Biochemist: The target is a YkgJ family cysteine cluster protein from Eubacteriales.

Target sequence: MTKPDLETLKQARQLVQAVTPLQGDCGLVCGGRCCQPGGEDAPLGMVLFPGEEQLLSACPGYEFSQANWRLGDAPATLVACAGHCRRETRPLACRIFPLAIYLDEAMHLKLILDPAARFVCPLCASGLGGLQTAFRQAVAACAKRLVQDPVQRDFIYALSRRMDQLRQDPFYRLAP

Starting minibinder: QLKLNKKEQKELEKQLRKFFQTMKDNGVRAAKRYAREYGRKSPISKEMGDFMLDWARERLPPFQ

Backbone model:
Amino acid sequence: MTKPDLETLKQARQLVQAVTPLQGDCGLVCGGRCCQPGGEDAPLGMVLFPGEEQLLSACPGYEFSQANWRLGDAPATLVACAGHCRRETRPLACRIFPLAIYLDEAMHLKLILDPAARFVCPLCASGLGGLQTAFRQAVAACAKRLVQDPVQRDFIYALSRRMDQLRQDPFYRLAP
Amino acid sequence: QLKLNKKEQKELEKQLRKFFQTMKDNGVRAAKRYAREYGRKSPISKEMGDFMLDWARERLPPFQ
Repeated sequence: MTKPDLETLKQARQLVQAVTPLQGDCGLVCGGRCCQPGGEDAPLGMVLFPGEEQLLSACPGYEFSQANWRLGDAPATLVACAGHCRRETRPLACRIFPLAIYLDEAMHLKLILDPAARFVCPLCASGLGGLQTAFRQAVAACAKRLVQDPVQRDFIYALSRRMDQLRQDPFYRLAP
Repeated sequence: QLKLNKKEQKELEKQLRKFFQTMKDNGVRAAKRYAREYGRKSPISKEMGDFMLDWARERLPPFQ
């Protein structure tokens, strides 16, 4: 069970290809703060779901790297873009941001605002209700499809534990 | 873990708030510049600036 089902991944990604958190381009609201290209610093990027690097490997303008933190036994894979990407090749985490797919310790599937989004995304101020209903419904469908693959479910569970660690960090309270 | 006295811990929390506010207002790259510029002022500010950068790398999934 170490390899993801790529067909499940492709179908889940398709479910969120045509939706956006707000009607229109949310980058016009915030000036593209989450879509800025990498710079002189070490690459930062969005976490790729298992199998996404294979799907995106031929796409120009992406830089892949490994995080200095782990999900299970392996470093997380990160992707950074040149600051502009097509929706057809956009990483899944970018498509659903500021939402995160969350599994609690009892394995209940939920959508939450990504705890890290507080630091960069102004959409968090309005809560879940500030996001388009069609967006939230599409992400819910994406989440339900993904967790049918045990590889994706284990990955989501591990990411959920890191979200818990962030929320429990004593410096998280200093977030704006 | 960074070991700081009470005054230095208050300063670190002040700088973390500024770092996070810069990230919120101007993005991750601007926040990184802030931490690095702050870190050039003294040896203790270097340790605090490095802590802010390391904390963000460890705790925040990077995104652009």

Structural biologist: Every structure and binding outcome we discuss is a computed prediction, not a measurement.

Biochemist: What does F51M/L60I do to the binder?

Structural biologist: It ranks worse than the start. In helix 3, methionine loses phenylalanine's contact with target F171. In the following loop, leucine touches target A116, F119 and L166, while isoleucine keeps only F119. Either loss could matter.

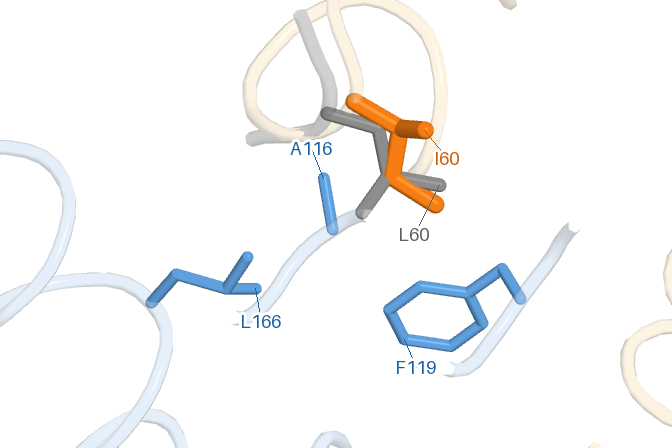
L60I near target A116, F119 and L166, with the old side chain gray, the new one orange and target residues blue. Each close-up shows one of several predicted models, with close polar atoms joined by dashes; only those that persist from model to model count as bonds in the text.

Biochemist: And K24P/R36M?

Structural biologist: Predicted binding is greatly reduced, with no reliable placement of the binder. In the parent, K24 in helix 1 hydrogen-bonds to target R33, R118 and F119, and R36 in helix 2 pairs with target D41. Proline may distort the backbone, and methionine cannot form a salt bridge.

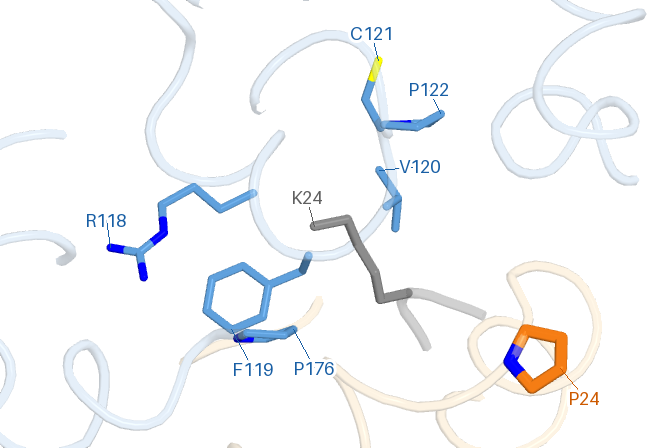
K24P overlaid on the parent's pose, near target R118, F119 and P176.

Biochemist: How about R57Y/L60Q?

Structural biologist: That is a poorer predicted binder. Tyrosine in helix 3 rests against target A42, P43 and N68, whereas arginine made little contact. Polar glutamine, however, gives up leucine's hydrophobic contacts, which may outweigh that gain.

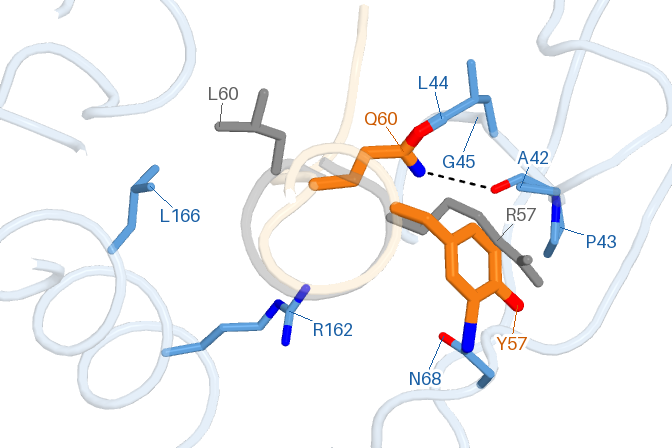
R57Y/L60Q with target A42, P43, N68, R162 and L166.

Biochemist: What happens with L16M/K24H?

Structural biologist: It ranks better and becomes the parent. In helix 1, M16 keeps target F171 but loses L174. H24 retains the backbone hydrogen bonds to target R33 and F119 and the packing against F119 and P176, dropping the bond to R118. Elsewhere, binder L12 gains target F171, and binder Q64 gains target L44. Neither mutation can be credited alone.

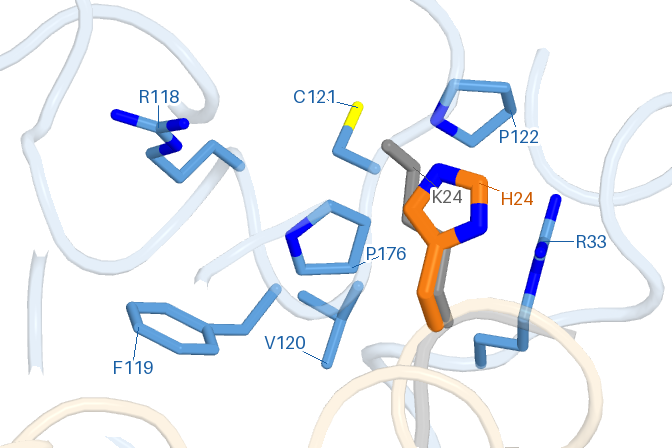
K24H beside target R33, R118, F119 and P176.

Biochemist: What about R17I/F51K?

Structural biologist: The mutant is inferior by the score. I17 in helix 1 still touches target L174 and removes a positive charge near target R173. But K51 loses target F171, plausibly costing more than any relief from repulsion.

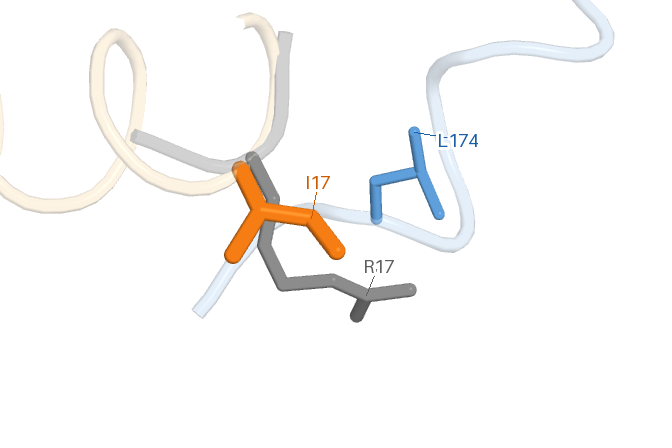
R17I beside target L174.

Biochemist: And two tyrosines, M23Y/R57Y?

Structural biologist: Predicted binding is reduced. Y23 in helix 1 meets target F119 and V120 just as methionine does, and Y57 reaches target A42. Binder K32 loses its hydrogen bond to that alanine's backbone, but other contacts appear, so the cause is unclear.

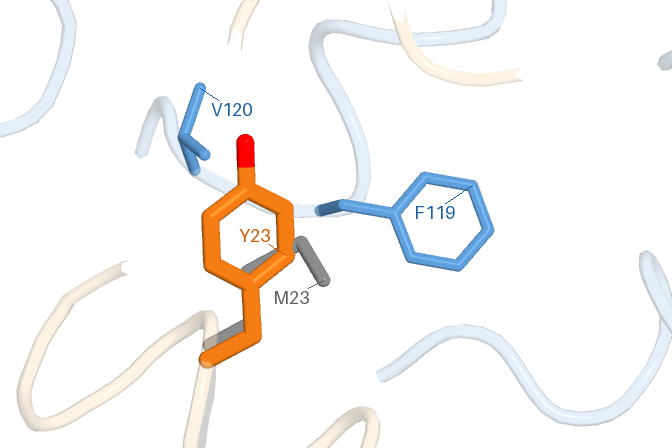
M23Y with target F119 and V120.

Biochemist: How does G27L/E58H fare?

Structural biologist: It ranks far worse, and its pose is too uncertain to read. Histidine replaces a helix 3 glutamate that forms a salt bridge with target R162. Leucine replaces a loop glycine that only grazes the target but may allow a tight turn. Either could be responsible.

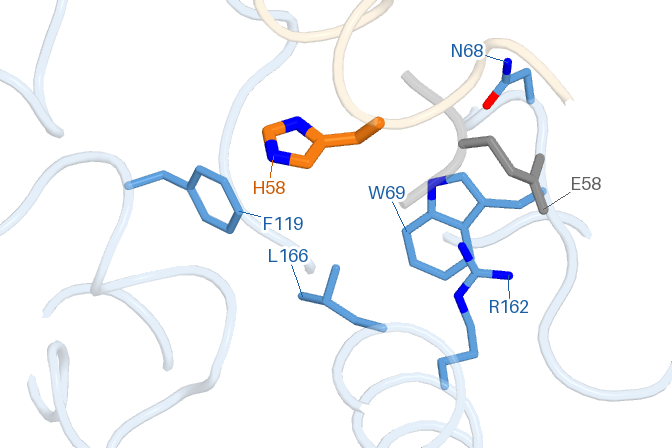
E58H overlaid on the parent's pose, near target W69, R162 and L166.

Biochemist: What of K32M/R36A, in helix 2?

Structural biologist: This is a poorer predicted binder. K32's hydrogen bond to the backbone of target A42 disappears, as does R36's salt bridge with target D41. That acidic target loop seems to suit positively charged partners.

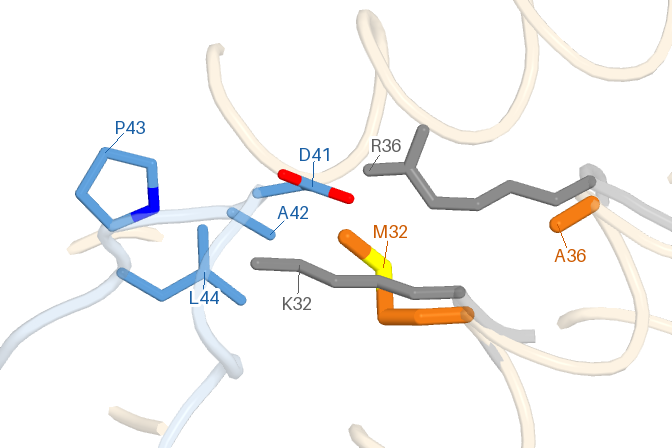
K32M/R36A facing target D41, A42, P43 and L44.

Biochemist: And W55Y alone?

Structural biologist: Predicted binding is sharply reduced. This helix 3 tryptophan spans target F119, L166, D169 and F171. Tyrosine keeps F171 and the hydrogen bond to D169, but loses F119 and L166. Its smaller ring apparently cannot bridge the patch.

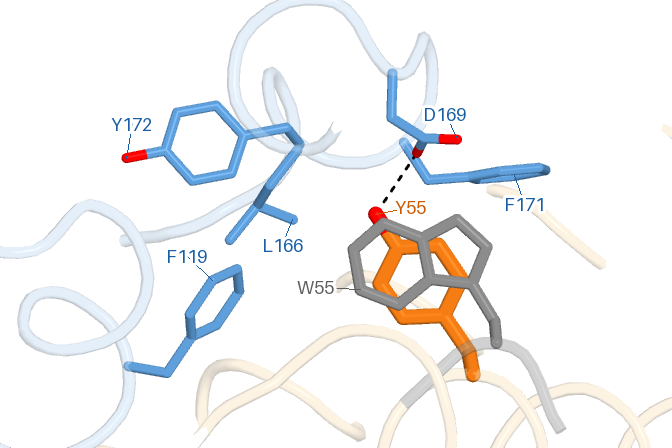
W55Y among target F119, L166, D169 and F171.

Biochemist: What does F51I do?

Structural biologist: It ranks worse. Isoleucine still touches target F171, so hydrophobic contact alone seems insufficient, and an aromatic ring may fit better. Binder K32 also loses its contacts with target D41 and A42.

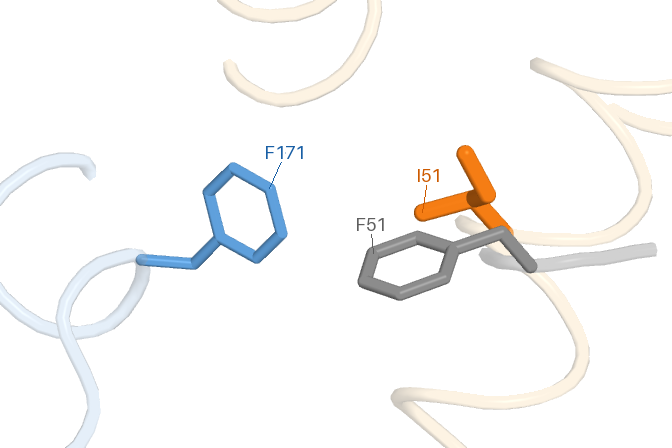
F51I next to target F171.

Biochemist: And the combination F51I/L60W?

Structural biologist: That is far inferior to the parent by the score, a larger drop than with F51I alone. I51 again meets target F171, but W60 only skims the surface, losing leucine's fit against target A116, F119 and L166. Tryptophan is probably too bulky here.

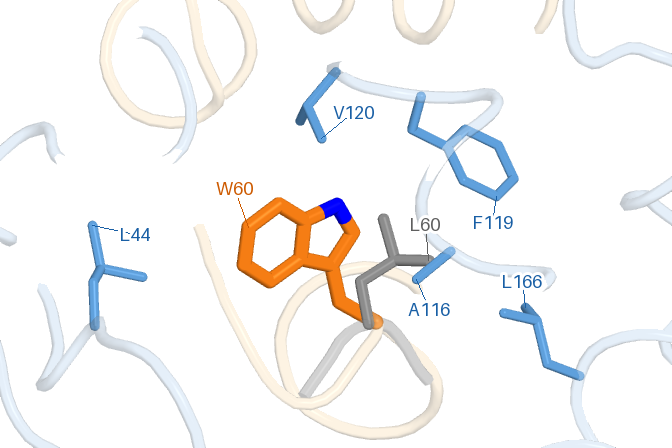
L60W near target L44, A116, F119, V120 and L166.

Biochemist: How about M16I?

Structural biologist: Predicted binding is reduced. Isoleucine keeps target F171 and adds L174, while binder L12 loses target F171 and binder F63 loses target V120. The contacts give no clear explanation, though beta-branched residues generally suit helices less well.

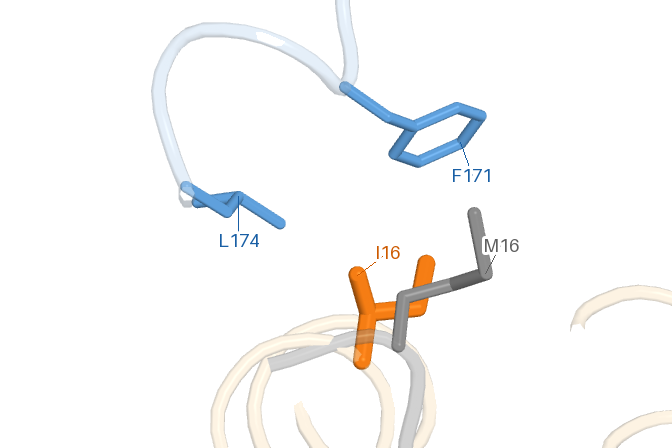
M16I with target F171 and L174.

Biochemist: What comes of E58D/F63H?

Structural biologist: The mutant ranks worse. The shorter aspartate keeps the backbone hydrogen bond to target R162 but loses the salt bridge. In the binder's tail, F63 contacts target C34, F97, A116 and V120, whereas the more polar histidine meets M46 and F97. Both changes may contribute.

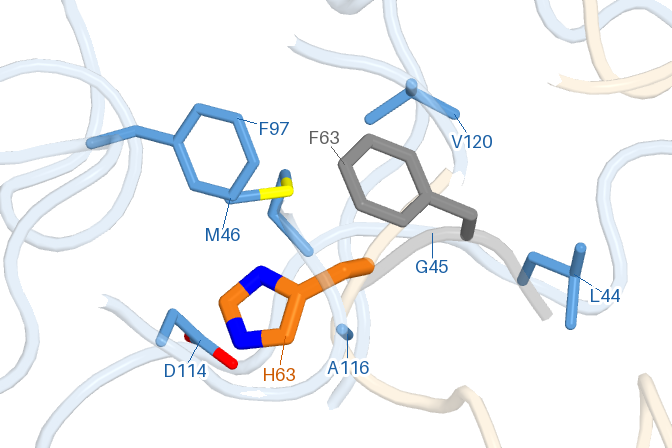
F63H near target M46, F97, A116 and V120.

Biochemist: And H24W?

Structural biologist: It is a poorer predicted binder. Tryptophan preserves histidine's backbone bonds and spreads onto target R118, V120, C121 and P122. Binder K32 and Q64 lose some packing, but the local contacts do not explain the decline.

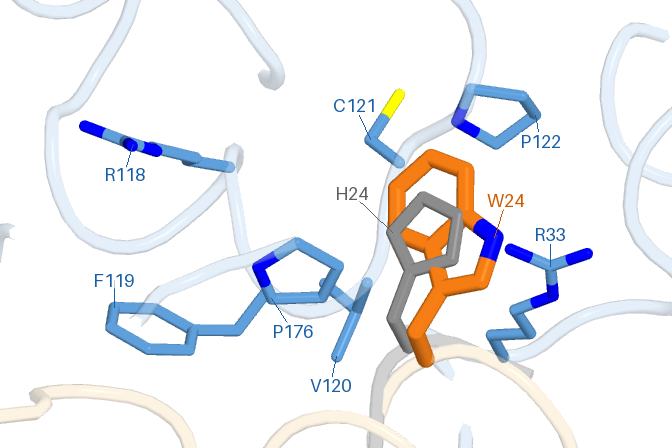
H24W with target R33, R118, F119, P122 and P176.

Biochemist: What about P62F?

Structural biologist: Predicted binding is improved, and this mutant is now the parent. Proline in the tail touches target M46 and A116. Phenylalanine lies against target L44, A116 and V120 and forms a backbone hydrogen bond with G45. The larger hydrophobic surface and the backbone NH, which proline lacks, may both help, even though binder F63 loses target F97 and V120.

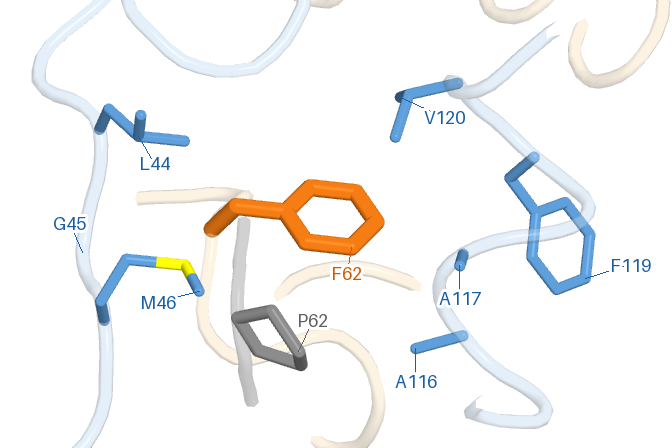
P62F among target L44, G45, M46, A116 and V120.

Biochemist: And next door, P61Y?

Structural biologist: Predicted binding is essentially unchanged. Tyrosine keeps proline's contacts with target V47 and W69, adds M46 and A116, and hydrogen-bonds to D114. These bring no clear benefit, so proline stays.

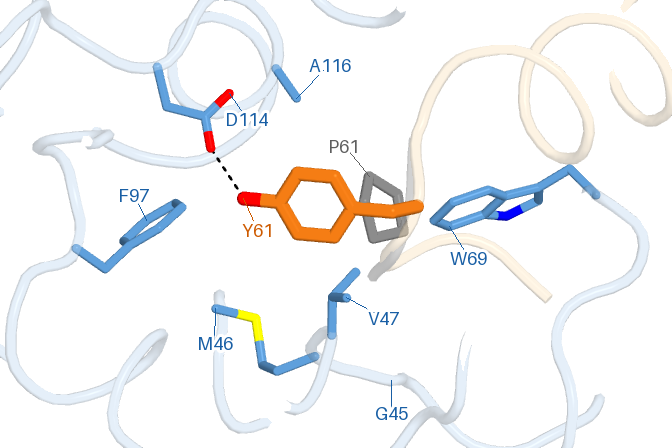
P61Y with target M46, V47, W69, D114 and A116.

Biochemist: What does Q9R do?

Structural biologist: It ranks about level with the parent and is not kept. Neither side chain at this helix 1 position makes lasting contact with the target.

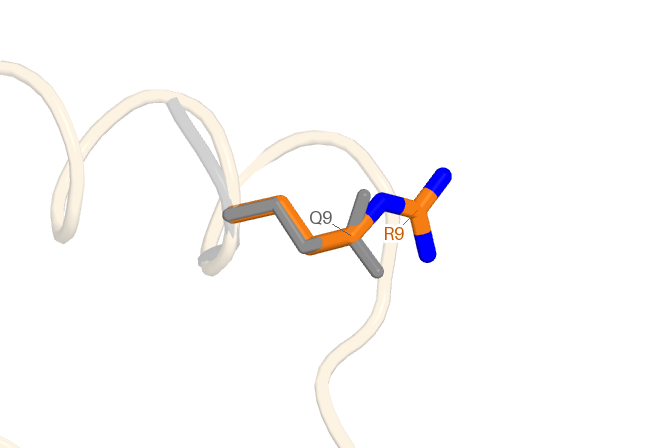
Q9R, with no target residue near enough to draw.

Biochemist: How about P61D?

Structural biologist: It is roughly equivalent by the score, and the parent stays. Aspartate gives up target V47 but hydrogen-bonds to W69, touches L78 and forms a salt bridge with R162. This position seems to tolerate quite different chemistry.

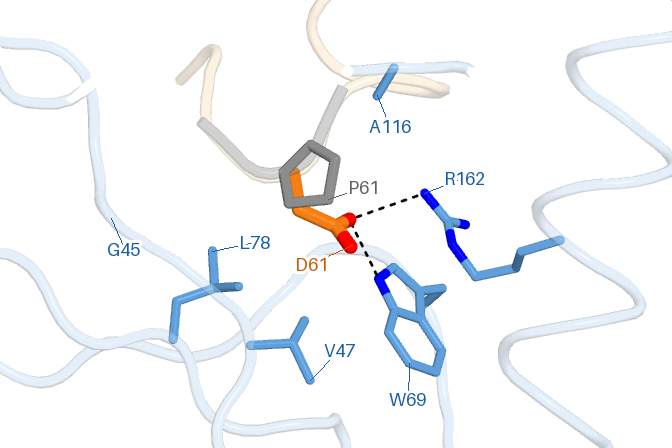
P61D near target V47, W69, L78 and R162.

Biochemist: And H24N/W55F?

Structural biologist: That is a much poorer predicted binder. Asparagine keeps histidine's contacts and adds a hydrogen bond to the backbone of target R118. F55 loses target F119, L166 and the hydrogen bond to D169. Given W55Y, losing tryptophan is the likelier cause, although this pair does not isolate it.

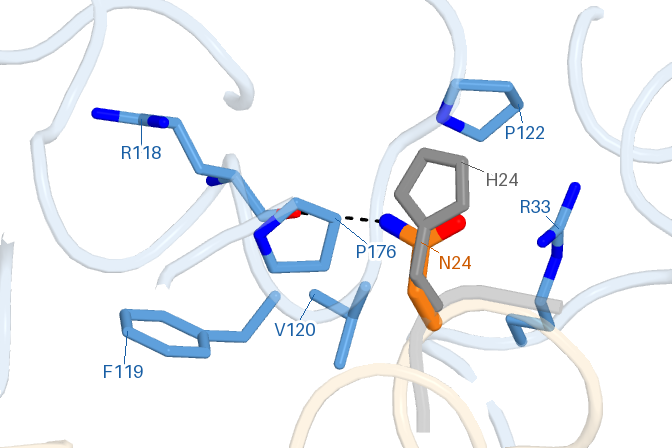
H24N beside target R33, R118, F119 and P176.

Biochemist: Which design is best overall?

Structural biologist: The one carrying L16M/K24H/P62F, which ranks far better than the start and has a confidently predicted interface.

Final sequence: QLKLNKKEQKELEKQMRKFFQTMHDNGVRAAKRYAREYGRKSPISKEMGDFMLDWARERLPFFQ

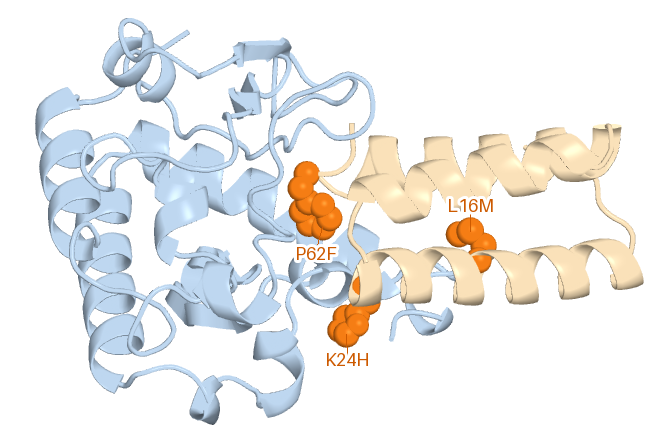
The whole final complex, with the target pale blue, the binder pale orange and the mutated side chains as orange spheres.

Biochemist: So what does this target want from a binder?

Structural biologist: The predictions favor a hydrophobic face over target F119, L166, F171 and L174. On the binder, that means tryptophan at 55, phenylalanine at 51 and probably leucine at 60, supported by M16, F20 and M23. They also favor histidine at 24, alongside M16, and phenylalanine at 62 against target L44, A116 and V120. Around the edge, they favor keeping binder K32 and R36 positive near target D41, and glutamate at 58 near target R162. Binder E13 and R59 form salt bridges with target R173 and D169, though no mutant tests them.

Binder positions 9 and 61 appear tolerant. The predictions argue against smaller rings at 55, non-aromatic residues at 51, tryptophan at 24 or 60, and probably proline at 24. Extra contacts alone do not ensure better predicted binding.